# Side-chain replacements in a minibinder against a Clp R domain-containing protein

The target was a Clp R domain-containing protein from a Dehalococcoidia bacterium.

Target sequence: MTPDGEEAVRFLDILTTASSVAHARRADAVAAVHLLEAIDVLTGAPEPDDVGPSASPLGHRRTELSAEPAVRELTQRWFARLGGTPEASLDADALTELRTEIETLVRS

Starting minibinder: SARHLLRFQLEVIEGVAIQRTAAEIRRIRRARPGLSRREIRRIARRIFRRLFRRFGAPPEFAPYWLEDVDRAVA

Computed backbone of the complex, before any changes:
């Protein structure tokens, strides 16, 4: 237990949450904006608009969504950087750096 | 808990496992330049299976990517 361990965010939870956001928005793939929203959800920011479950009529289940190529490349780099384990986690500084990279990707 | 791996998570895990396998094979080739292509492929597949499991993926799914591993270290 640590005084400033109020939260390390697990990297794989970011991916799970981004898939859920993309699914709720009926997207065909996980995009950078969904990854950004996922970080905000996991860090206690206000809930994104209407993230509730929504079944895609086309069978685009949360479990079946691929990431857009740029998102896949960014998340692969970060997973590797964090040690490539299921327990990989980000502290506040790492989350800020990741969020900044994602914001740049969203604007491109 | 249910081992419910999302496609997104699997794409990240396999990609990193292949990247690290290829990097390790480059180091091995430099250290042991006499290894045959068959020996390299065997070593690469073993490294990939180990990393894939270590990164959290069920090992029974590893065979789906072995051709990609072979290609990455060719």
């Amino acid at each position: 237990m640590t005084p400033d361990g109020e939260e390390a965010v697990r990297f794989l939870d970011i991916l799970t949450t981004a898939s859920s956001v993309a699914h709720a928005r009926r997207a065909d793939a996980v995009a950078a904006v969904h990854l950004l929203e996922a970080i905000d959800v996991l860090t206690g920011a206000p809930e994104p608009d209407d993230v509730g479950p929504s079944a895609s009529p086309l069978g685009h289940r949360r479990t079946e969504l691929s990431a857009e190529p740029a998102v896949r490349e960014l998340t692969q780099r970060w997973f590797a950087r964090l040690g490539g384990t299921p327990e990989a986690s980000l502290d506040a500084d790492a989350l800020t750096e990741l969020r900044t990279e994602i914001e740049t990707l969203v604007r491109s | 808990s249910a081992r419910h791996l999302l496609r997104f998570q699997l794409e990240v895990i396999e990609g990193v496992a292949i990247q690290r396998t290829a990097a390790e094979i480059r180091r091995i080739r430099r250290a042991r330049p006499g290894l045959s292509r068959r020996e390299i492929r065997r070593i690469a597949r073993r490294i990939f299976r180990r990393l894939f499991r270590r990164f959290g993926a069920p090992p029974e799914f590893a065979p789906y990517w072995l051709e990609d591993v072979d290609r990455a270290v060719a």

All structures and outcomes described here were predicted by computation, and none was measured in an experiment.

## Round 1: Leu6Glu

Binder Leu6, in the loop before the first helix, lay against target Thr16, Arg62 and Thr63. Incorporating Leu6Glu was predicted to leave affinity about unchanged, so the starting design remained the reference, the best design so far. Glutamate hydrogen-bonded to target Ser19 but no longer touched Arg62, and the gain and loss may have cancelled.

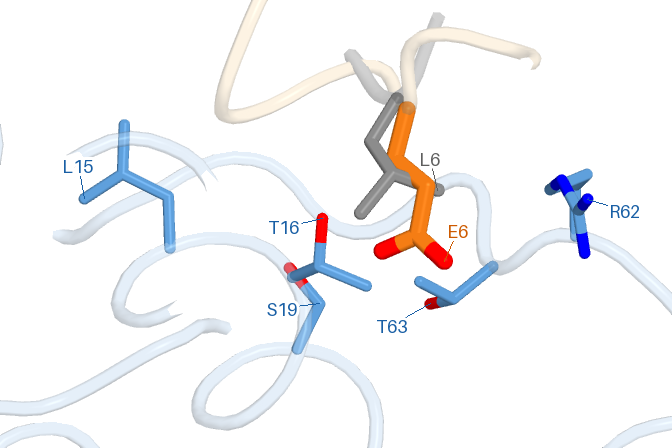
Leu6Glu beside target Thr16, Ser19, Arg62 and Thr63, with the old side chain gray, the new one orange and target residues blue. Dashes in these pictures mark polar contacts in a single prediction; a bond that most other predictions lack is treated as absent in the text.

## Round 2: Phe55Gly

Phe55, in the binder's second helix, rested on target Phe79 and Gly84. The Phe55Gly variant was expected to bind far more tightly than the reference, and it took over that role. Glycine only grazed target Phe79 and the Gly84–Pro86 loop. With no new interaction to explain the gain, one inference was that the bulky ring had hindered the binder from seating well.

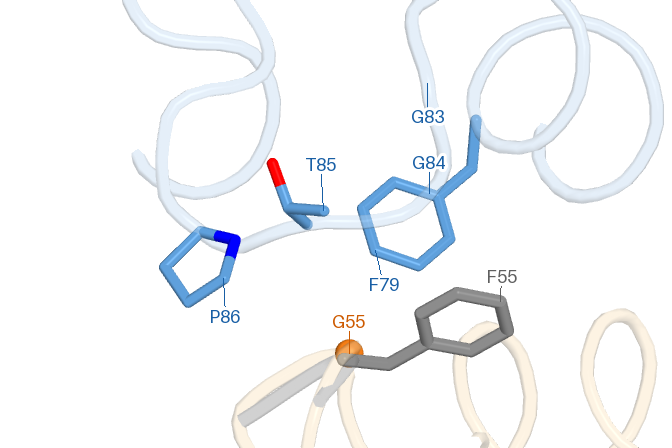
Phe55Gly beside target Phe79 and residues Gly83 to Pro86.

## Round 3: Arg54Phe

Arg54, also in the binder's second helix, leaned on target Thr85. With Arg54Phe, predicted affinity worsened, and the replacement was dropped. The ring found no lasting partner on the target, so the change may have sacrificed a small contact while leaving a hydrophobic group exposed.

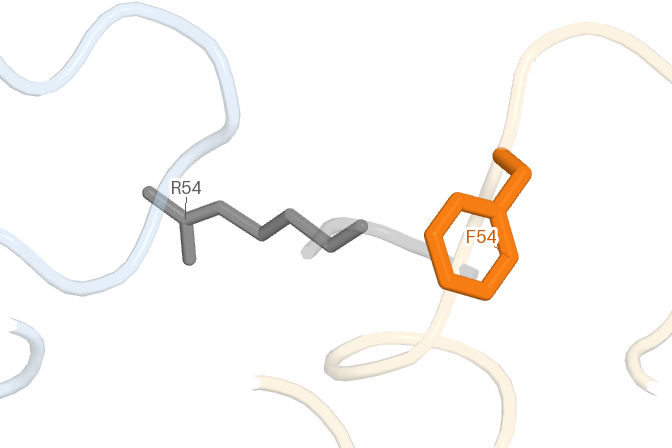
Arg54Phe, with the old binder laid onto the new pose and no target residue near enough to draw.

## Round 4: Glu11Asp

Glu11, in the binder's first helix, hydrogen-bonded to target Ser66 and the backbone of Ala67 and formed a salt bridge with Arg72, while its own backbone bonded to Gln76. For the Glu11Asp variant, binding was expected to be weaker than the reference's, and glutamate stayed.

Aspartate kept the salt bridge and the bond to target Gln76 but lost Ser66 and Ala67. Binder Arg7 also lost its bond to target Ser66. Shorter by a methylene group, the side chain apparently supplied the charge without reaching the target loop.

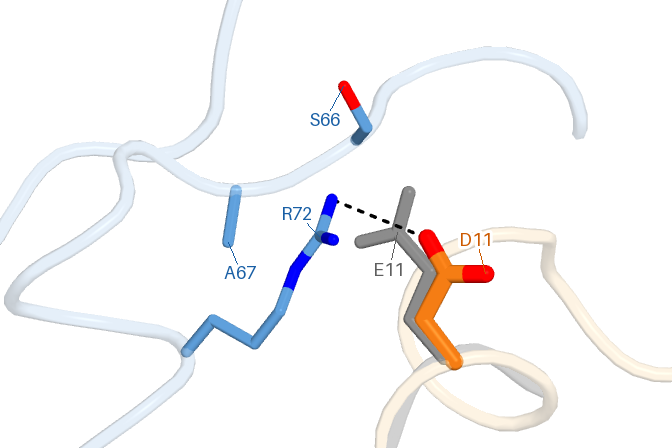
Glu11Asp with target Ser66, Ala67 and Arg72.

## Round 5: Arg7Val/Arg54Asn

Arg7, at the start of the binder's first helix, lay along target Glu64, Leu65 and Ser66, hydrogen-bonding to Ser66 and, backbone to backbone, to Thr63. Binder Arg54 touched target Thr85. Incorporating Arg7Val/Arg54Asn was predicted to reduce affinity sharply, and neither replacement was kept.

Valine still met target Glu64 and Leu65, but the hydrogen bonds were gone, and asparagine scarcely reached the target's Gly84–Pro86 loop. The lost bonds at position 7 offered a plausible cause, although the paired change left each replacement's share unresolved.

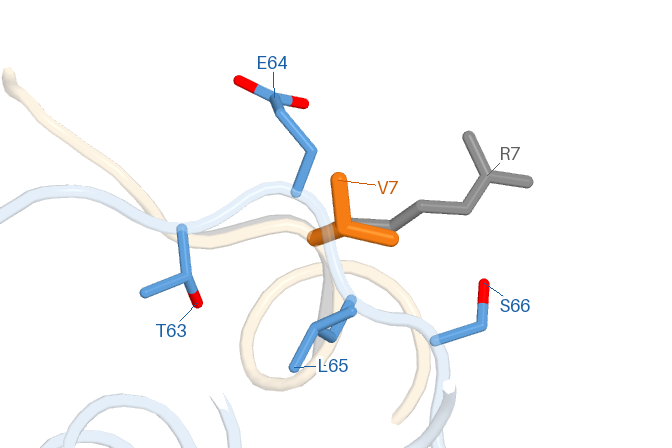
Arg7Val beside target Thr63, Glu64, Leu65 and Ser66.

## Round 6: Leu6Thr

Leu6 of the binder loop still contacted target Thr16, Arg62 and Thr63. The Leu6Thr variant was expected to bind more tightly, and it became the reference. Threonine retained target Thr16 and Thr63 and gave up Arg62. Glutamate had given up the same contact without benefit, so that loss alone did not explain the gain. A compact polar side chain may simply have suited this polar patch.

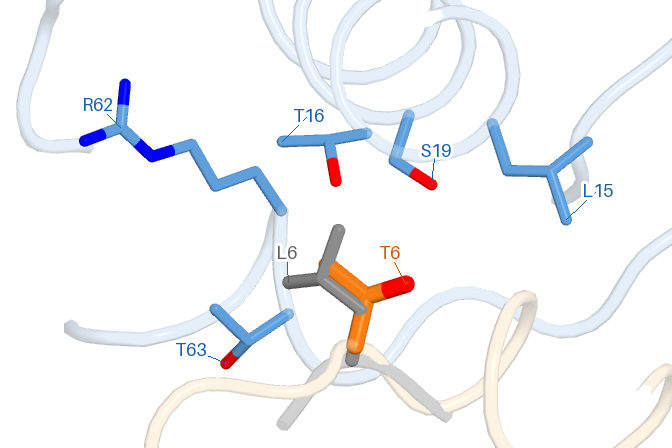
Leu6Thr among target Leu15, Thr16, Ser19, Arg62 and Thr63.

## Round 7: Gln19Pro

Gln19, in the binder's first helix, hydrogen-bonded to target Gln76. With Gln19Pro, computed affinity worsened greatly, and the reference stood. Proline made no stable target contact, and the binder shifted its position. Because proline lacks a backbone amide hydrogen, it probably distorted the helix in addition to removing the side-chain bond.

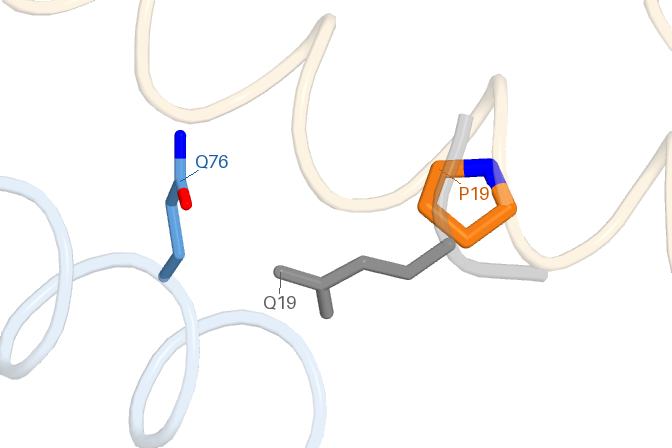
Gln19Pro with target Gln76.

## Round 8: Glu11Thr

Binder Glu11 linked target Ser66 and Ala67 in a loop with Arg72 and Gln76 in the adjoining helix. For the Glu11Thr variant, modelled binding was weaker than the reference's, so it was set aside. Threonine touched target Arg72 and kept the backbone bond to Gln76, but lost the salt bridge and the loop bonds. As with aspartate, insufficient reach seemed the likely fault.

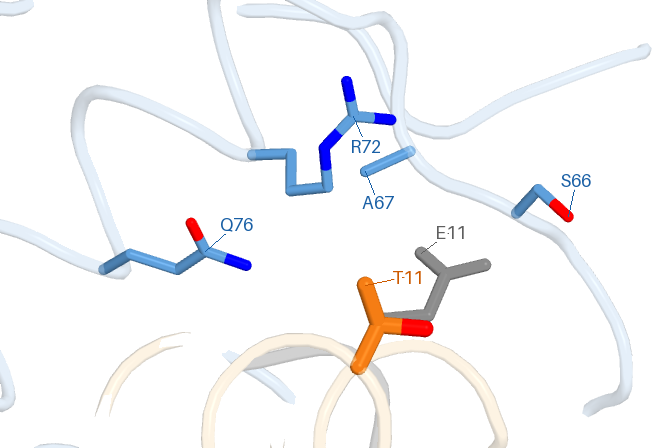
Glu11Thr with target Ser66, Ala67, Arg72 and Gln76.

## Round 9: Phe8Glu

Phe8, in the binder's first helix, occupied a largely hydrophobic pocket formed by target Leu15, Val30, Leu35, Ala67, Val71 and Thr75. Incorporating Phe8Glu was predicted to reduce affinity severely, and phenylalanine was retained. The variant could not be placed reliably on the target, leaving its contacts unknown. Burying a carboxylate among nonpolar groups is costly, which probably compounded the loss of the ring.

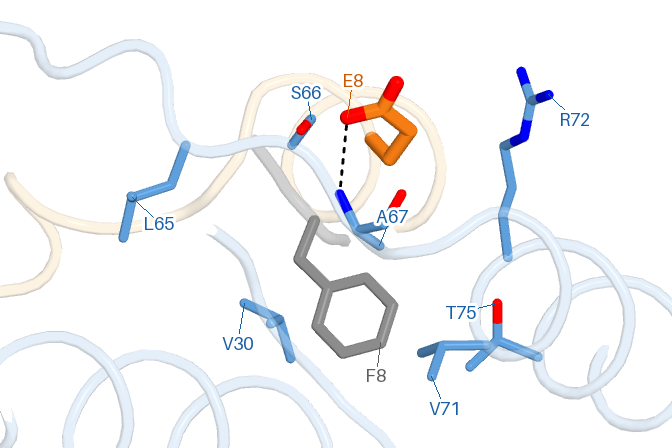
Phe8Glu with target residues including Val30, Ala67, Val71 and Thr75.

## Round 10: Phe8Lys

Binder Phe8, seated in the same target pocket, was next exchanged for a positively charged residue. The Phe8Lys variant was expected to bind far more weakly than the reference and was discarded. Again, no trustworthy arrangement of the complex emerged. The poor showing of both charges suggested that the pocket needed nonpolar bulk.

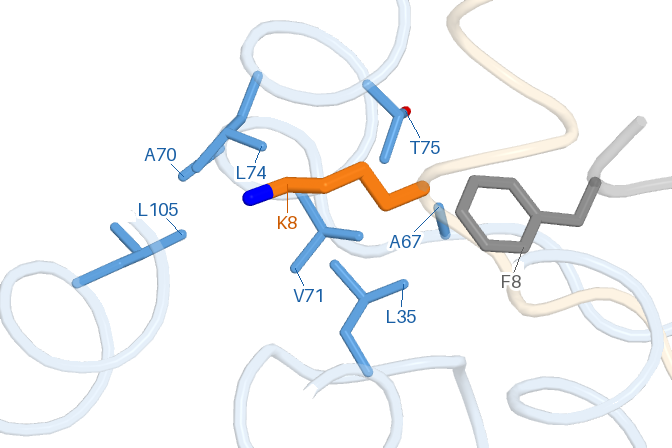
Phe8Lys, laid onto the earlier design's pose, with target residues including Leu35, Ala67, Val71 and Thr75.

## Round 11: Glu14Ala/Phe61Glu

Neither Glu14 in the binder's first helix nor Phe61 in its third had a persistent target contact. With Glu14Ala/Phe61Glu, predicted affinity improved, and both replacements entered the reference.

Ala14 remained out of contact, whereas Glu61 formed a salt bridge with target Arg62. That charge pair was the most visible explanation, but alanine could also have stabilized the first helix, and neither replacement was examined alone.

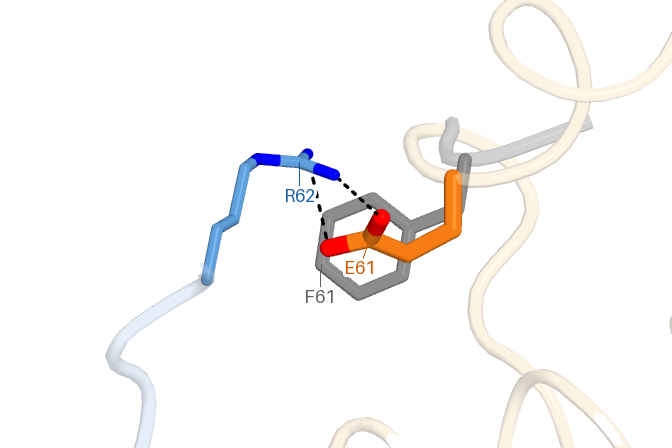
Phe61Glu with target Arg62.

## Round 12: Arg3Asp

Arg3, in the binder's N-terminal loop, did not consistently touch the target. For the Arg3Asp variant, binding was expected to be on par with that of the reference, which was left unchanged. Aspartate found no partner either, so the charge reversal probably played out mostly in solvent.

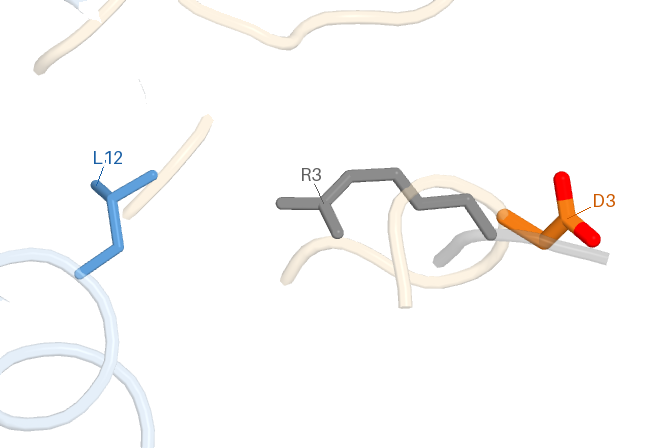
Arg3Asp with target Leu12.

## Round 13: His4Tyr

His4, next along the binder loop, likewise had no settled contact with the target. Incorporating His4Tyr made little difference to predicted affinity, and it was not carried forward. The larger ring also failed to engage, suggesting that this stretch contributed little to recognition.

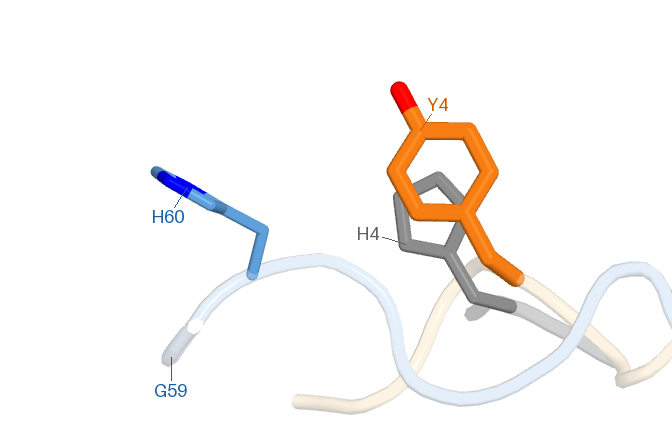
His4Tyr with target Gly59 and His60.

## Round 14: Ile13Ala

Ile13, in the binder's first helix, pressed against target Phe79. The Ile13Ala variant was expected to bind more weakly than the reference, so isoleucine stayed. Alanine hardly reached the ring, and the bond from binder Gln19 to target Gln76 disappeared. The larger side chain probably both covered a hydrophobic surface and helped position the helix.

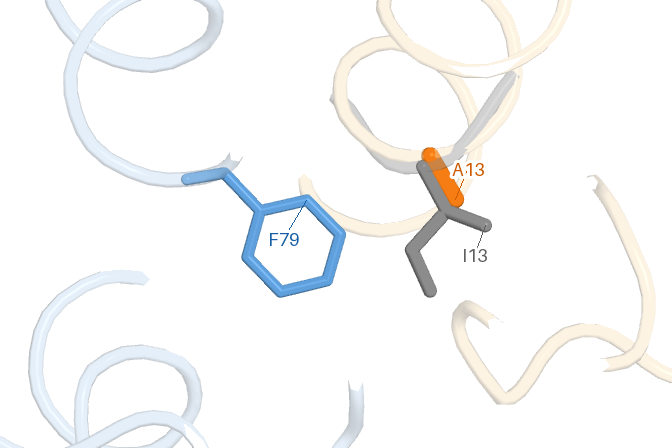
Ile13Ala beside target Phe79.

## Round 15: Gly15Ser

Gly15, in the binder's first helix, only brushed target Gln76. With Gly15Ser, modelled affinity worsened, and glycine was kept. Serine hydrogen-bonded to target Arg72 and lay against Gln76, but Gln76 lost its bond to the backbone of binder Glu11 and its contact with binder Val12. Even this small side chain appeared to crowd out interactions worth more than those it added.

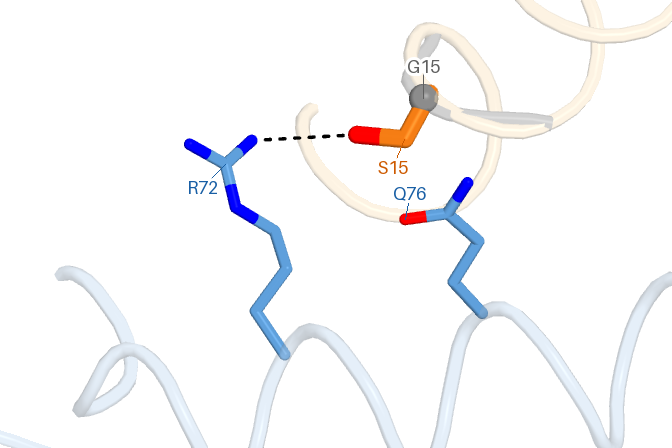
Gly15Ser with target Arg72 and Gln76.

## Round 16: Glu11Gly/Arg54Leu

In this reference, binder Glu11 bonded to target Ser66, Ala67 and Gln76 and touched Arg72 without a salt bridge. Binder Arg54 merely skimmed the target's Gly84–Pro86 loop. For the Glu11Gly/Arg54Leu variant, predicted binding was weaker than the reference's, and the pair was dropped.

Glycine made only marginal contact with target Arg72 and Gln76, and binder Gln19 lost its bond to the latter. Leucine stayed as peripheral as arginine had been. The earlier results at position 11 pointed toward the missing glutamate, though this round did not separate the two effects.

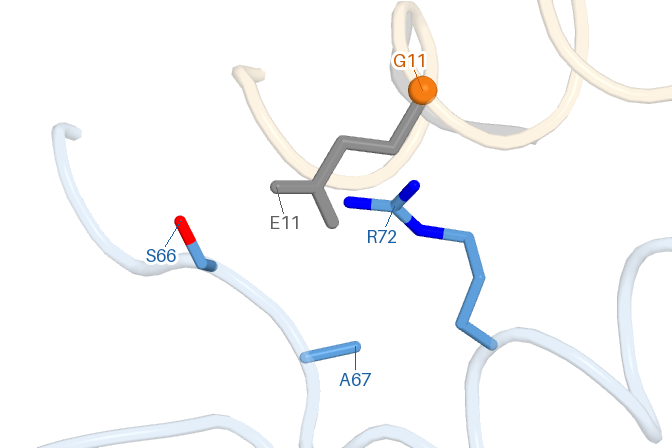
Glu11Gly with target Ser66, Ala67 and Arg72.

## Round 17: Arg54Met

Binder Arg54 still lay at the fringe of target Gly84, Thr85 and Pro86. Incorporating Arg54Met was predicted to leave affinity about the same, and the reference stood. Methionine touched the loop just as lightly. A positive charge therefore seemed dispensable here, and a flexible chain may have been easier to accommodate than the rigid ring tried on an earlier reference.

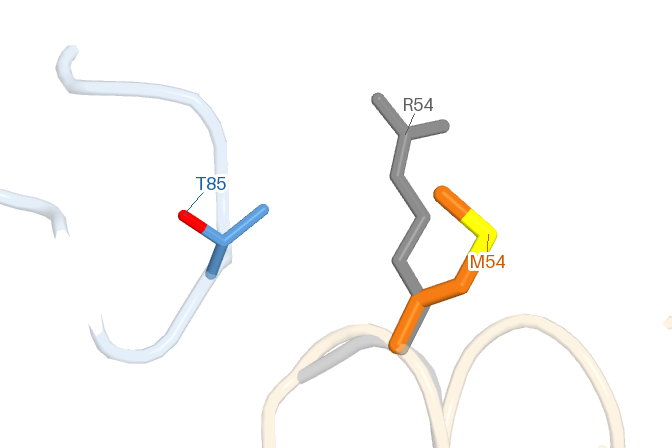
Arg54Met beside target Thr85.

## The final design: Leu6Thr/Glu14Ala/Phe55Gly/Phe61Glu

The best design overall was the reference established in round 11. It was predicted to bind far more tightly than the starting design, and its interface was modelled with confidence.

Final sequence: SARHLTRFQLEVIAGVAIQRTAAEIRRIRRARPGLSRREIRRIARRIFRRLFRRGGAPPEEAPYWLEDVDRAVA

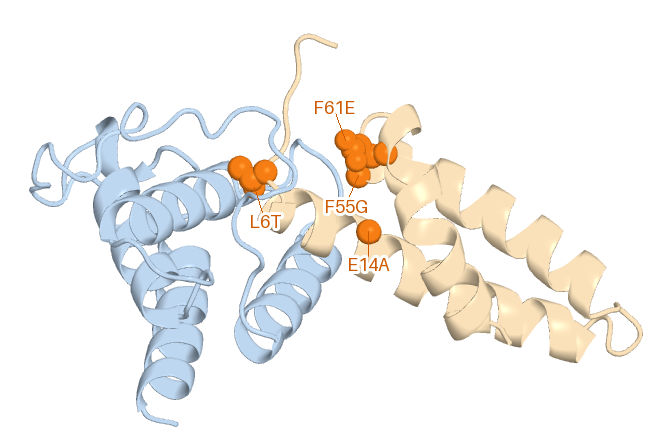
The whole final complex, with the target pale blue, the binder pale orange and the side chains that differ from the start as orange spheres.

## What the predictions favored for this target

The binder's first helix carried most of the interface. The predictions favored a large nonpolar residue, here phenylalanine, at position 8 for the pocket around target Leu15, Val30, Leu35 and Val71, and a substantial hydrophobic side chain at position 13 against target Phe79. Binder Val12 and Val16 extended this nonpolar face, while Gln9 bonded to target Leu12 and Thr16, and binder Arg20 to target Ala80. Those four positions were never varied, so their importance rested on modelled contacts alone.

Among the binder's polar residues, the predictions favored glutamate at 11, long enough to reach target Ser66 and Ala67, and probably arginine at 7 along the same loop. Glutamine at 19 supplied a bond to target Gln76, though it was compared only with proline. At the edges, threonine was preferred at binder position 6, and glutamate at 61, facing target Arg62, was favored in combination with alanine at 14.

Elsewhere the target appeared to need room, and glycine was preferred at binder positions 15 and 55. Positions 3 and 4 tolerated the replacements tried, and 54 accepted methionine. Predicted binding suffered from charge at 8, shorter side chains at 11 or 13, proline at 19, serine at 15, and phenylalanine at 54 or 55.